User: How does a nanobody grip a surface made largely of alanine, glycine and serine, with a few aromatic rings nearby? The target is a ketosteroid isomerase-like protein from Mycobacterium.

Target: MTDSAPNNADRIRTLLQAVDNADNDTIATCTAKDVHFRFGNAPPTKTRSELLAAAGSFRGAIAALRHTILNMWDVDGDTVIATMDVYYRRLDGRELNLPCCNIFRVDNGLVVDYLIYMDVNPVTAA

Starting nanobody: QVQLVESGGGSVQAGGSLRLSCAASGYTSIIVSMAWFRQAPGKGDERVAVIYIFFGLANYADSVKGRFTISQDNAKNTVYLQMNSLKPEDTALYYCASLTLLKNGEYYTNWGQGTQVTVSS

Predicted structure:
């Protein structure tokens, strides 16, 4: 059955690849207009436009970003939990691999919650 | 459109300090980053500092690292450049820029008029 609609795990893989590539069009097609986005201790956002601005703000501060998904659980039909190692290259040239957990909620094929749990301090420290 | 107004320039002796402000007004809810540039006579433009607004992440040119600090007050849509240990080579017109994300996913840059900083020996 190769033509079935993507399951939620496939939707999340598509979203994270788009984040890696700074592909705003694909991020927008994956997310609801009123998507709730939270990145660690940063204030949460309530709109897709704010999510895109936050992603652009973070992406401008680093040289490279790549998610490597380690585990993915699809629960209750609407929730995806993903653990990963995230590669960063800082603008000063230092490279980091940091553990990260994301929790997503998907409604009608669109991400409506996008929650990032990680210690981002090694990326942001002077 | 976003409008940027700089303030805080002036003259100081070497070793002194100044604090520049850049206030953004207009449709400012989707500003991605704000930056300080400088233009010294006989030199091209140099981006001395940038702050990425959502996370408060900052980057600096090597020439000012450790001496200049960029910071933000999002309630006032304002960024600051604290300039310490000023040297005569820091003499320049300092101006700010904002990078804004449009609804269609494109970015545009707004520029301020600038404020003069003069450092005497």
């Amino acid at each position: 059955m190769t033509d079935s609609a993507p399951n939620n795990a496939d939707r999340i893989r598509t979203l994270l690849q788009a984040v890696d590539n700074a592909d705003n069009d694909t991020i927008a097609t994956c997310t609801a207009k009123d998507v709730h986005f939270r990145f660690g201790n940063a204030p949460p956002t309530k709109t897709r436009s704010e999510l895109l601005a936050a992603a652009g703000s973070f992406r401008g501060a680093i040289a490279a970003l790549r998610h490597t998904i380690l585990n993915m659980w699809d629960v209750d039909g609407d929730t995806v939990i993903a653990t990963m190692d995230v590669y960063y290259r800082r603008l000063d040239g230092r490279e980091l691999n940091l553990p990260c957990c994301n929790i997503f909620r998907v409604d009608n094929g669109l991400v409506v919650d996008y929650l990032i749990y990680m210690d981002v301090n090694p990326v942001t420290a002077a | 459109q976003v409008q940027l107004v700089e303030s805080g320039g002036g003259s100081v002796q070497a070793g002194g300090s100044l604090r520049l402000s850049c206030a953004a007004s207009g449709y400012t809810s989707i500003i991605v980053s704000m930056a300080w540039f400088r233009q010294a006579p006989g030199k091209g433009d140099e981006r001395v500092a940038v702050i990425y607004i959502f996370f408060g992440l900052a980057n600096y040119a090597d020439s000012v690292k450790g001496r200049f600090t960029i910071s933000q007050d999002n309630a006032k849509n304002t960024v600051y450049l604290q300039m310490n240990s000023l040297k005569p080579e820091d003499t320049a017109l300092y101006y700010c820029a904002s990078l804004t994300l449009l609804k269609n996913g494109e970015y545009y840059t707004n520029w301020g008029q600038g404020t003069q900083v003069t450092v005497s020996s």

Advisor: Small side chains leave helix surface and backbone exposed, inviting close nonpolar contact and hydrogen bonds. Here the nanobody's CDR2 covers the region around target S57, flanked by CDR1 and CDR3. Numbering is sequential along each chain, not an antibody scheme. All structures and binding changes come from computational prediction, with nothing measured in the lab.

User: What happens with V32L in CDR1 and F55G in CDR2?

Advisor: Predicted affinity falls. Binder V32 lies against target A53, G56 and S57, and binder F55 against target F39, A42 and F58. The mutant has no reliable placement, so crowding by leucine and loss of the ring are both possible causes.

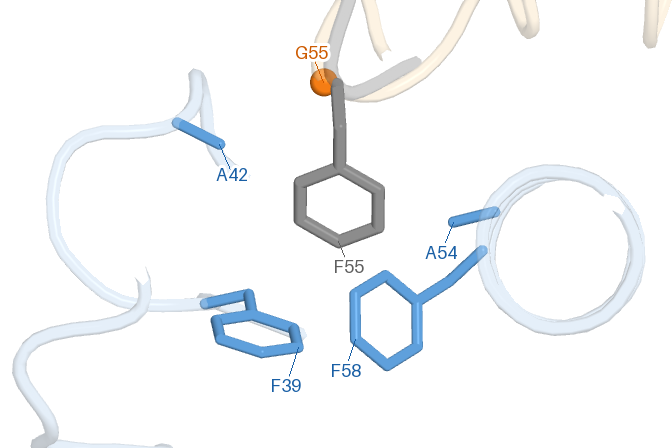
F55G overlaid on the earlier pose near F39, A42 and F58, with the old side chain gray, the new orange and target residues blue. Each close-up shows one of several predicted models, with close polar atoms joined by dashes; some don't hold up in repeat predictions, and the text doesn't count them.

User: And Y52M with F55V, both in CDR2?

Advisor: The modelled interaction gets weaker. Binder Y52 normally covers target S57, G60 and A61 and hydrogen-bonds to the G60 backbone. Both replacements are nonpolar but lack flat rings, which may matter, though the binding geometry becomes uncertain.

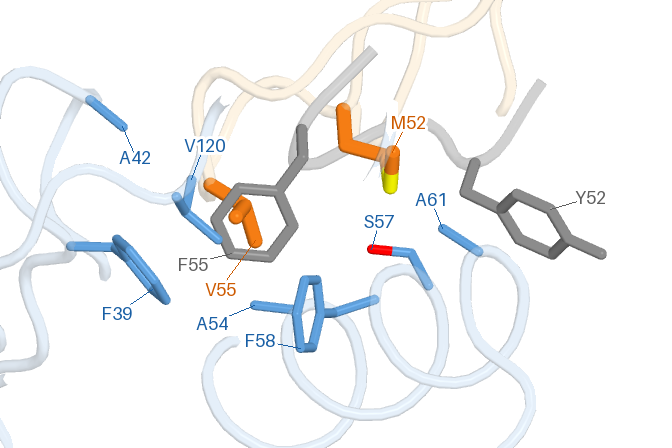
F55V and Y52M with target F39, S57, F58 and A61.

User: What about F54I with F55G?

Advisor: The predicted effect is negative. Binder F54, also in CDR2, touches target F37, A42 and A54, and its backbone bonds to S57. With both neighboring rings gone, no dependable complex emerges.

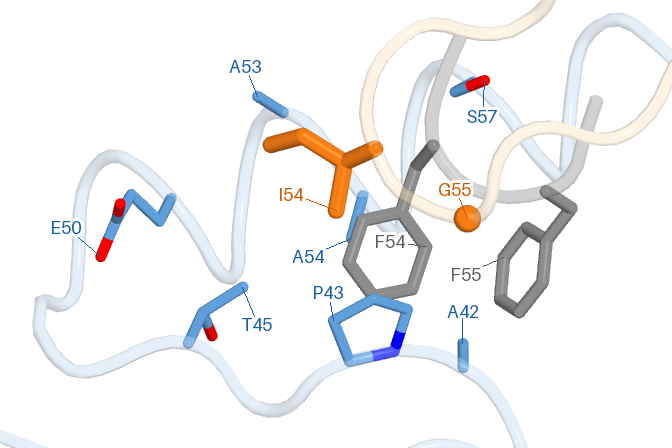
F54I and F55G with target A42, A54 and S57.

User: What does Y52G do alone?

Advisor: It is expected to be a weaker binder, and the starting design remains the parent sequence. Glycine removes the ring and hydroxyl that meet the target around G60, and adds flexibility. Its docking is unresolved, suggesting that tyrosine helps seat the loop.

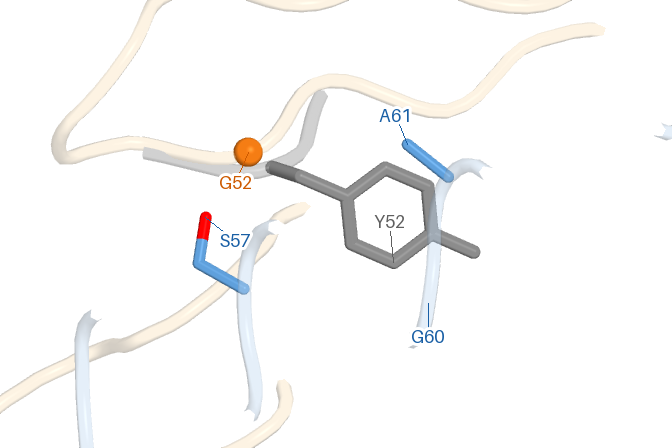
Y52G with target S57, G60 and A61.

User: How about I30V in CDR1?

Advisor: Predicted affinity rises sharply, and this becomes the parent sequence. Isoleucine only grazes target S49 and A53, whereas valine settles against S49. Binder S29 also gains contact with target E50, F54 with F39, and F55 with V120. Removing one carbon may let the whole interface sit more snugly.

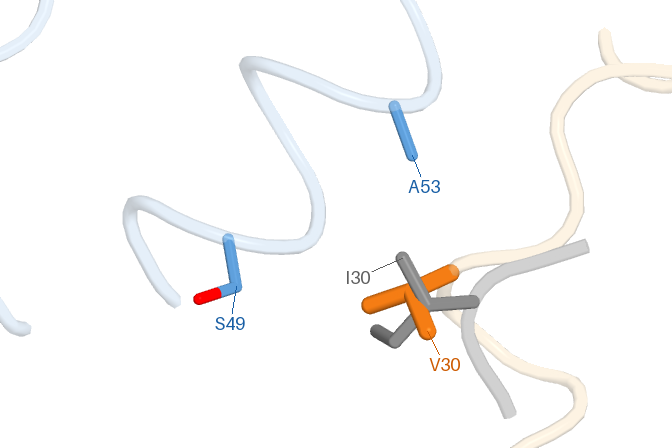
I30V with target S49 and A53.

User: What follows from V32D with Y52I?

Advisor: The modelled interaction gets much weaker, with no trustworthy arrangement. Aspartate puts a charge where valine lies against target A53 and G56, while isoleucine gives up the ring over G60. Either could be costly.

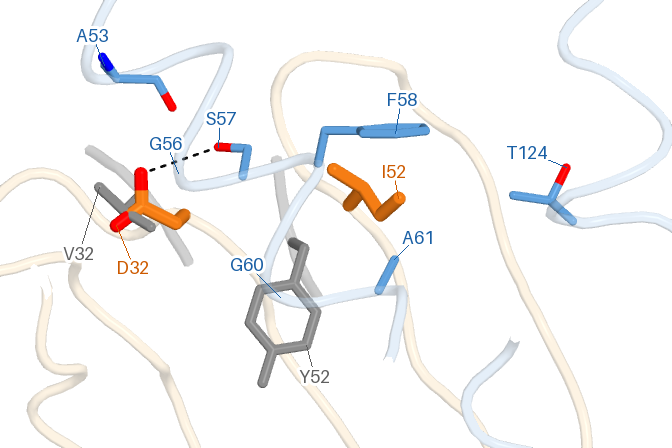
V32D and Y52I with target A53, G56, S57 and G60.

User: And F54H with L101F in CDR3?

Advisor: The predicted effect is strongly negative. Binder H54 keeps target A42, A54 and the backbone bond to S57, but loses F37 and F39. Binder F101 meets target L52 and A53, as leucine does. Small gains elsewhere, including a bond from binder S29 to target E50, don't compensate. The smaller, polar histidine may suit this aromatic patch poorly, though F101 could contribute.

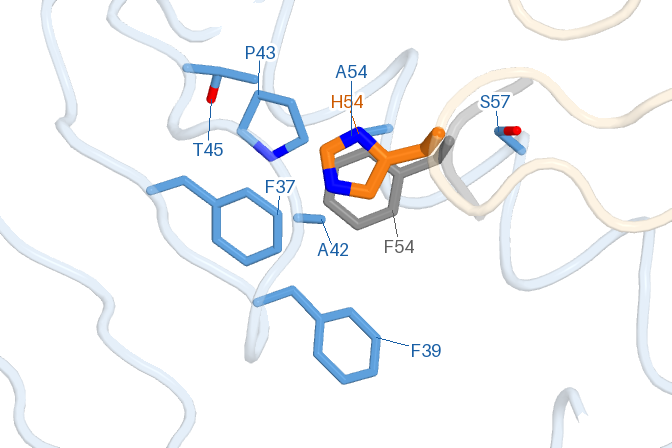
F54H with target F37, F39, A42 and A54.

User: What about Y52R and L57R in CDR2?

Advisor: Predicted affinity falls steeply. The nanobody docks differently, giving up the contacts of Y52 and those of L57 with target A61 and T124. Binder R52 forms salt bridges with target D76 and D78, while binder R57 sits near the like-charged target R105. The largely uncharged original site probably offers arginine little.

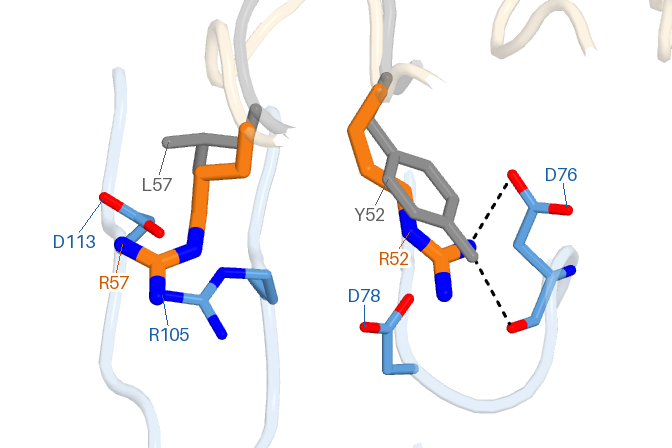
Y52R and L57R near target D76, D78 and R105, with the old binder overlaid on the new pose.

User: How do V30L and K103P, in CDR1 and CDR3, fare?

Advisor: The mutant is expected to be a stronger binder and becomes the parent sequence. Binder L30 keeps target S49 and reaches E50. Binder K103 has no consistent partner, while proline brushes S49 and may stiffen the loop. Either substitution could help. Since leucine and isoleucine are the same size, smallness alone is an unlikely rule for position 30.

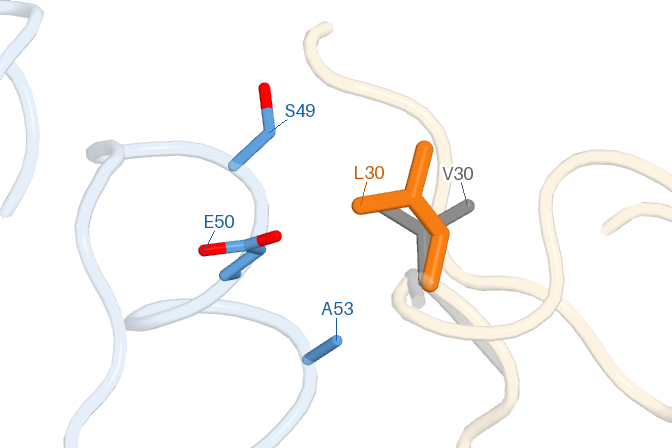
V30L with target S49, E50 and A53.

User: What about Y52F with N59H in CDR2?

Advisor: Predicted affinity is essentially unchanged, so the parent sequence stays. Phenylalanine still covers target S57, G60 and A61 but loses the hydrogen bond. Histidine rests on target L91, which asparagine only skims. The ring at 52 seems more important than its hydroxyl, unless the two changes offset each other.

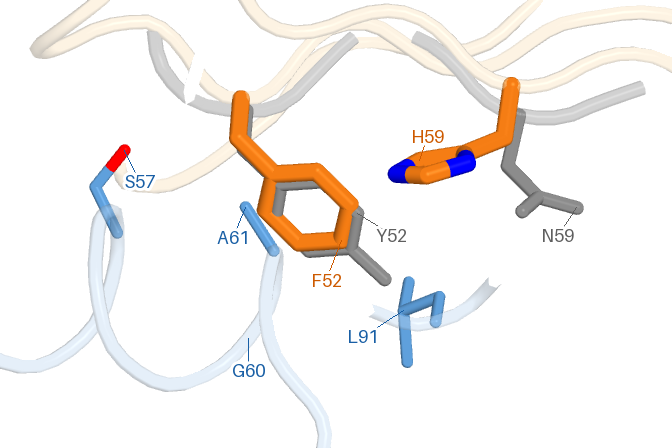
Y52F and N59H with target S57, G60, A61 and L91.

User: And V32H with F54M?

Advisor: The modelled interaction gets far weaker, and the placement is unreliable. Histidine may crowd the helix at target G56, while flexible methionine may replace the ring against F39 poorly.

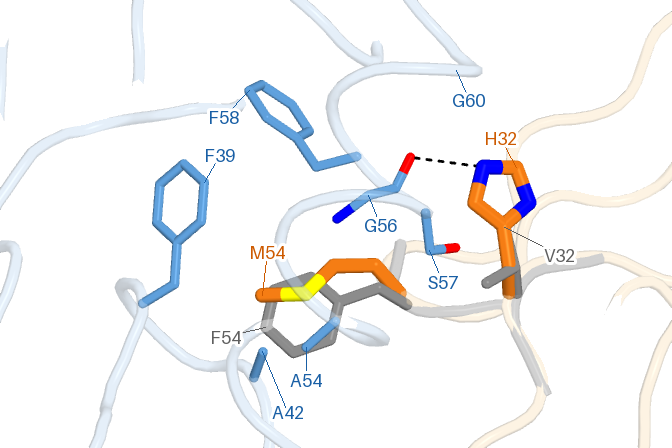
F54M and V32H with target F39, A42, G56 and S57.

User: What does F54G do alone?

Advisor: Predicted affinity falls drastically, with no convincing docked structure. Glycine retains the backbone atoms that bond to target S57, but has no side chain for F39, A42 or A54. This single substitution points to phenylalanine as an anchor.

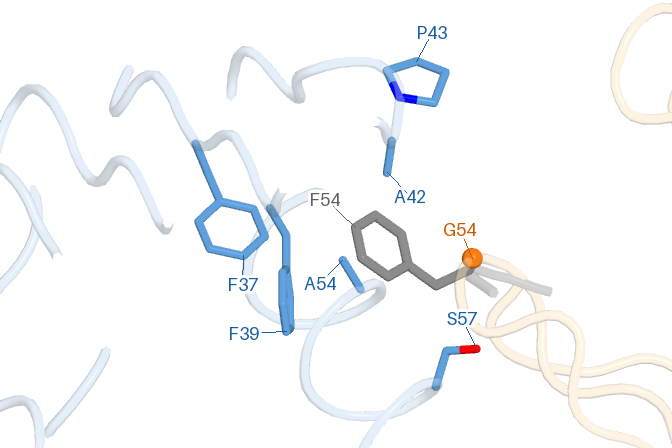
F54G overlaid on the earlier pose near target F39, A42 and A54.

User: What about L102A and G105L in CDR3?

Advisor: The predicted effect is positive, making this the parent sequence. Binder position 102 has no lasting target contact before or after. Binder L105 reaches target N24 and L52, where glycine makes none. The added nonpolar contact is a plausible cause, though the substitutions aren't separated.

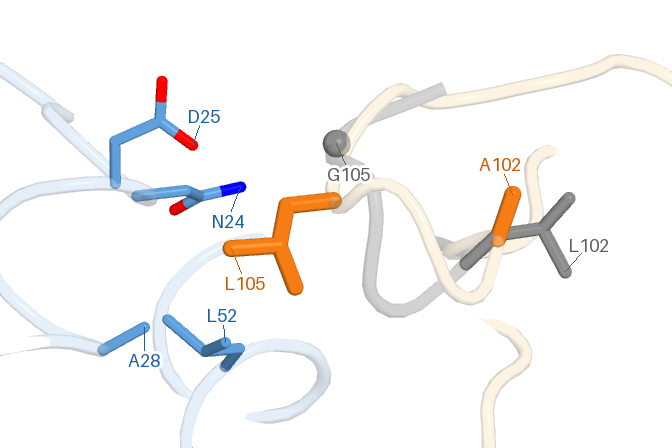
G105L and L102A with target N24 and L52.

User: How does Y52K fare?

Advisor: It is expected to be a much weaker binder. As in the arginine mutant, the nanobody shifts, trading the tyrosine's contacts around target G60 for salt bridges to D76 and D78 and a bond to the D76 backbone. These apparently cannot replace the original fit.

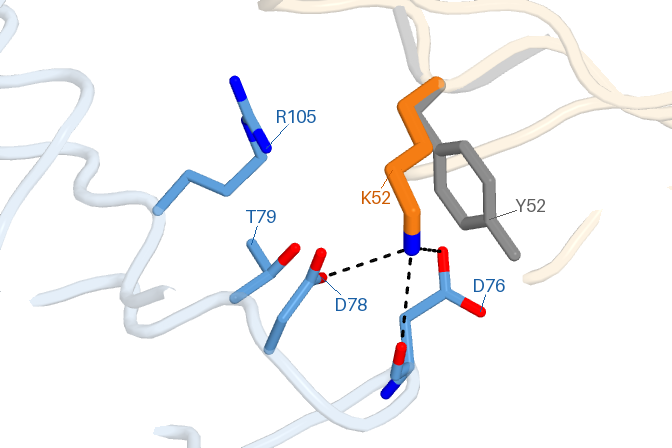
Y52K near target D76 and D78, with the old binder overlaid on the new pose.

User: And L57P with Y107W in CDR3?

Advisor: The modelled interaction gets much weaker, leaving the geometry in doubt. Proline may distort CDR2 where leucine meets target A61 and T124. Tryptophan is bulkier than binder Y107 and lacks the hydroxyl suited to its hydrogen bond with target N24.

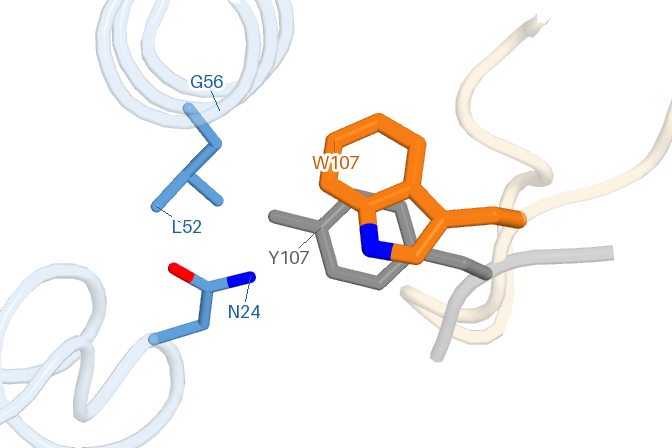
Y107W with target N24, L52 and G56.

User: What about N59Y?

Advisor: The predicted effect is about neutral, and it isn't carried forward. Where asparagine lightly touches target L91, tyrosine lies against L91 and A61 and bonds to the A61 backbone. These extra contacts don't explain the lack of gain.

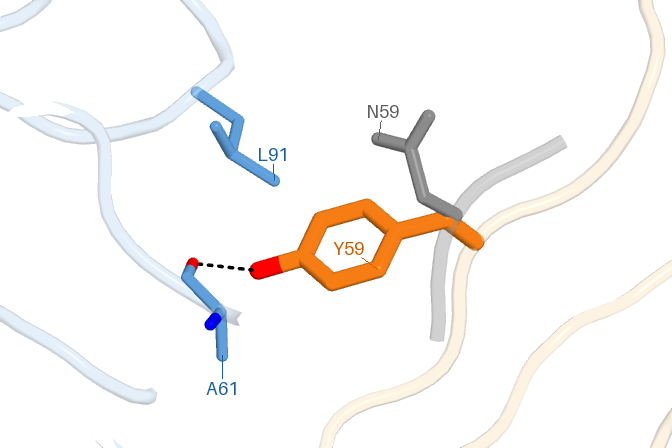
N59Y with target A61 and L91.

User: What happens with F54G and L105D?

Advisor: Predicted affinity falls heavily, and no clear binding mode remains. Aspartate puts a charge in place of the leucine beside target L52. But F54G is already very damaging alone, so this says little about position 105.

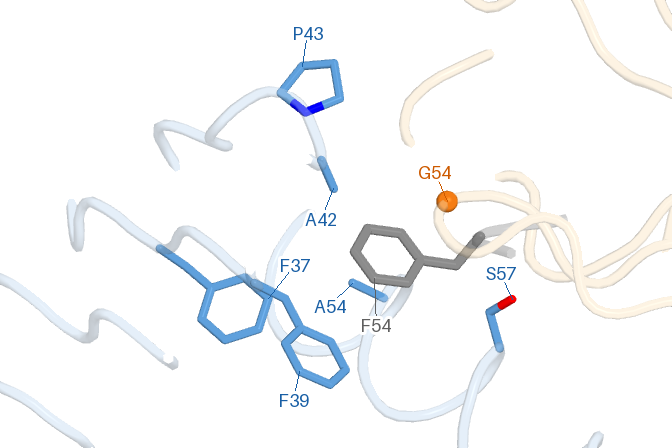
F54G with target F39, A42 and A54.

User: And Y52I with F54I?

Advisor: The predicted effect is strongly negative, with no credible placement. Isoleucine is hydrophobic, but its branched shape probably cannot reproduce the broad ring contacts around target G60 and F39.

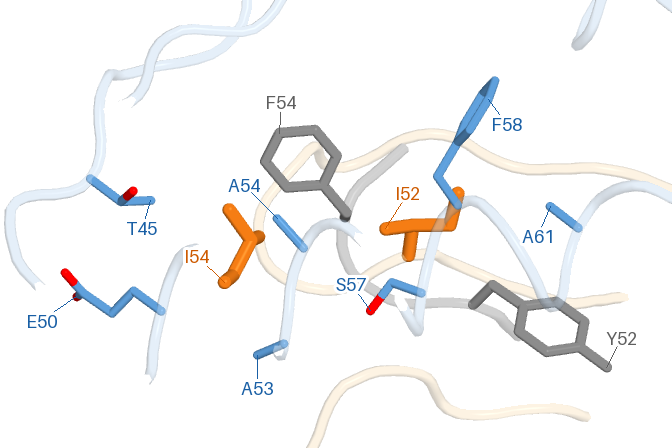
F54I and Y52I with target A54, S57 and A61.

User: Which design comes out best overall?

Advisor: The one carrying I30L, L102A, K103P and G105L. It has a confidently modelled interface and is expected to be a much stronger binder than the start.

Final nanobody: QVQLVESGGGSVQAGGSLRLSCAASGYTSLIVSMAWFRQAPGKGDERVAVIYIFFGLANYADSVKGRFTISQDNAKNTVYLQMNSLKPEDTALYYCASLTLAPNLEYYTNWGQGTQVTVSS

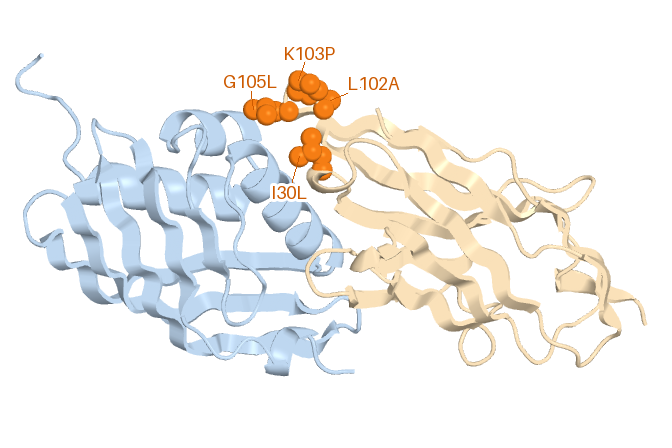
The final complex, with the target pale blue, the binder pale orange and side chains that differ from the start as orange spheres.

User: So what does this target want from a binder?

Advisor: The predictions favor an aromatic CDR2: tyrosine, or perhaps phenylalanine, at 52 over target G60 and A61, and phenylalanine at 54 against F39, A42 and A54. F55 beside target F39 and F58 also looks worth keeping, though it is never changed alone. The backbones of binder 32, 53 and 54 hydrogen-bond to target S57.

Around that core, the favored designs have leucine or valine at 30, compact valine at 32, leucines at 57, 101 and 105, and Y107 bonding to target N24. Position 59 is tolerant of the rings tried. Avoid removing the rings at 52 and 54 or putting a positive charge at 52, and be cautious with bulk or charge at 32.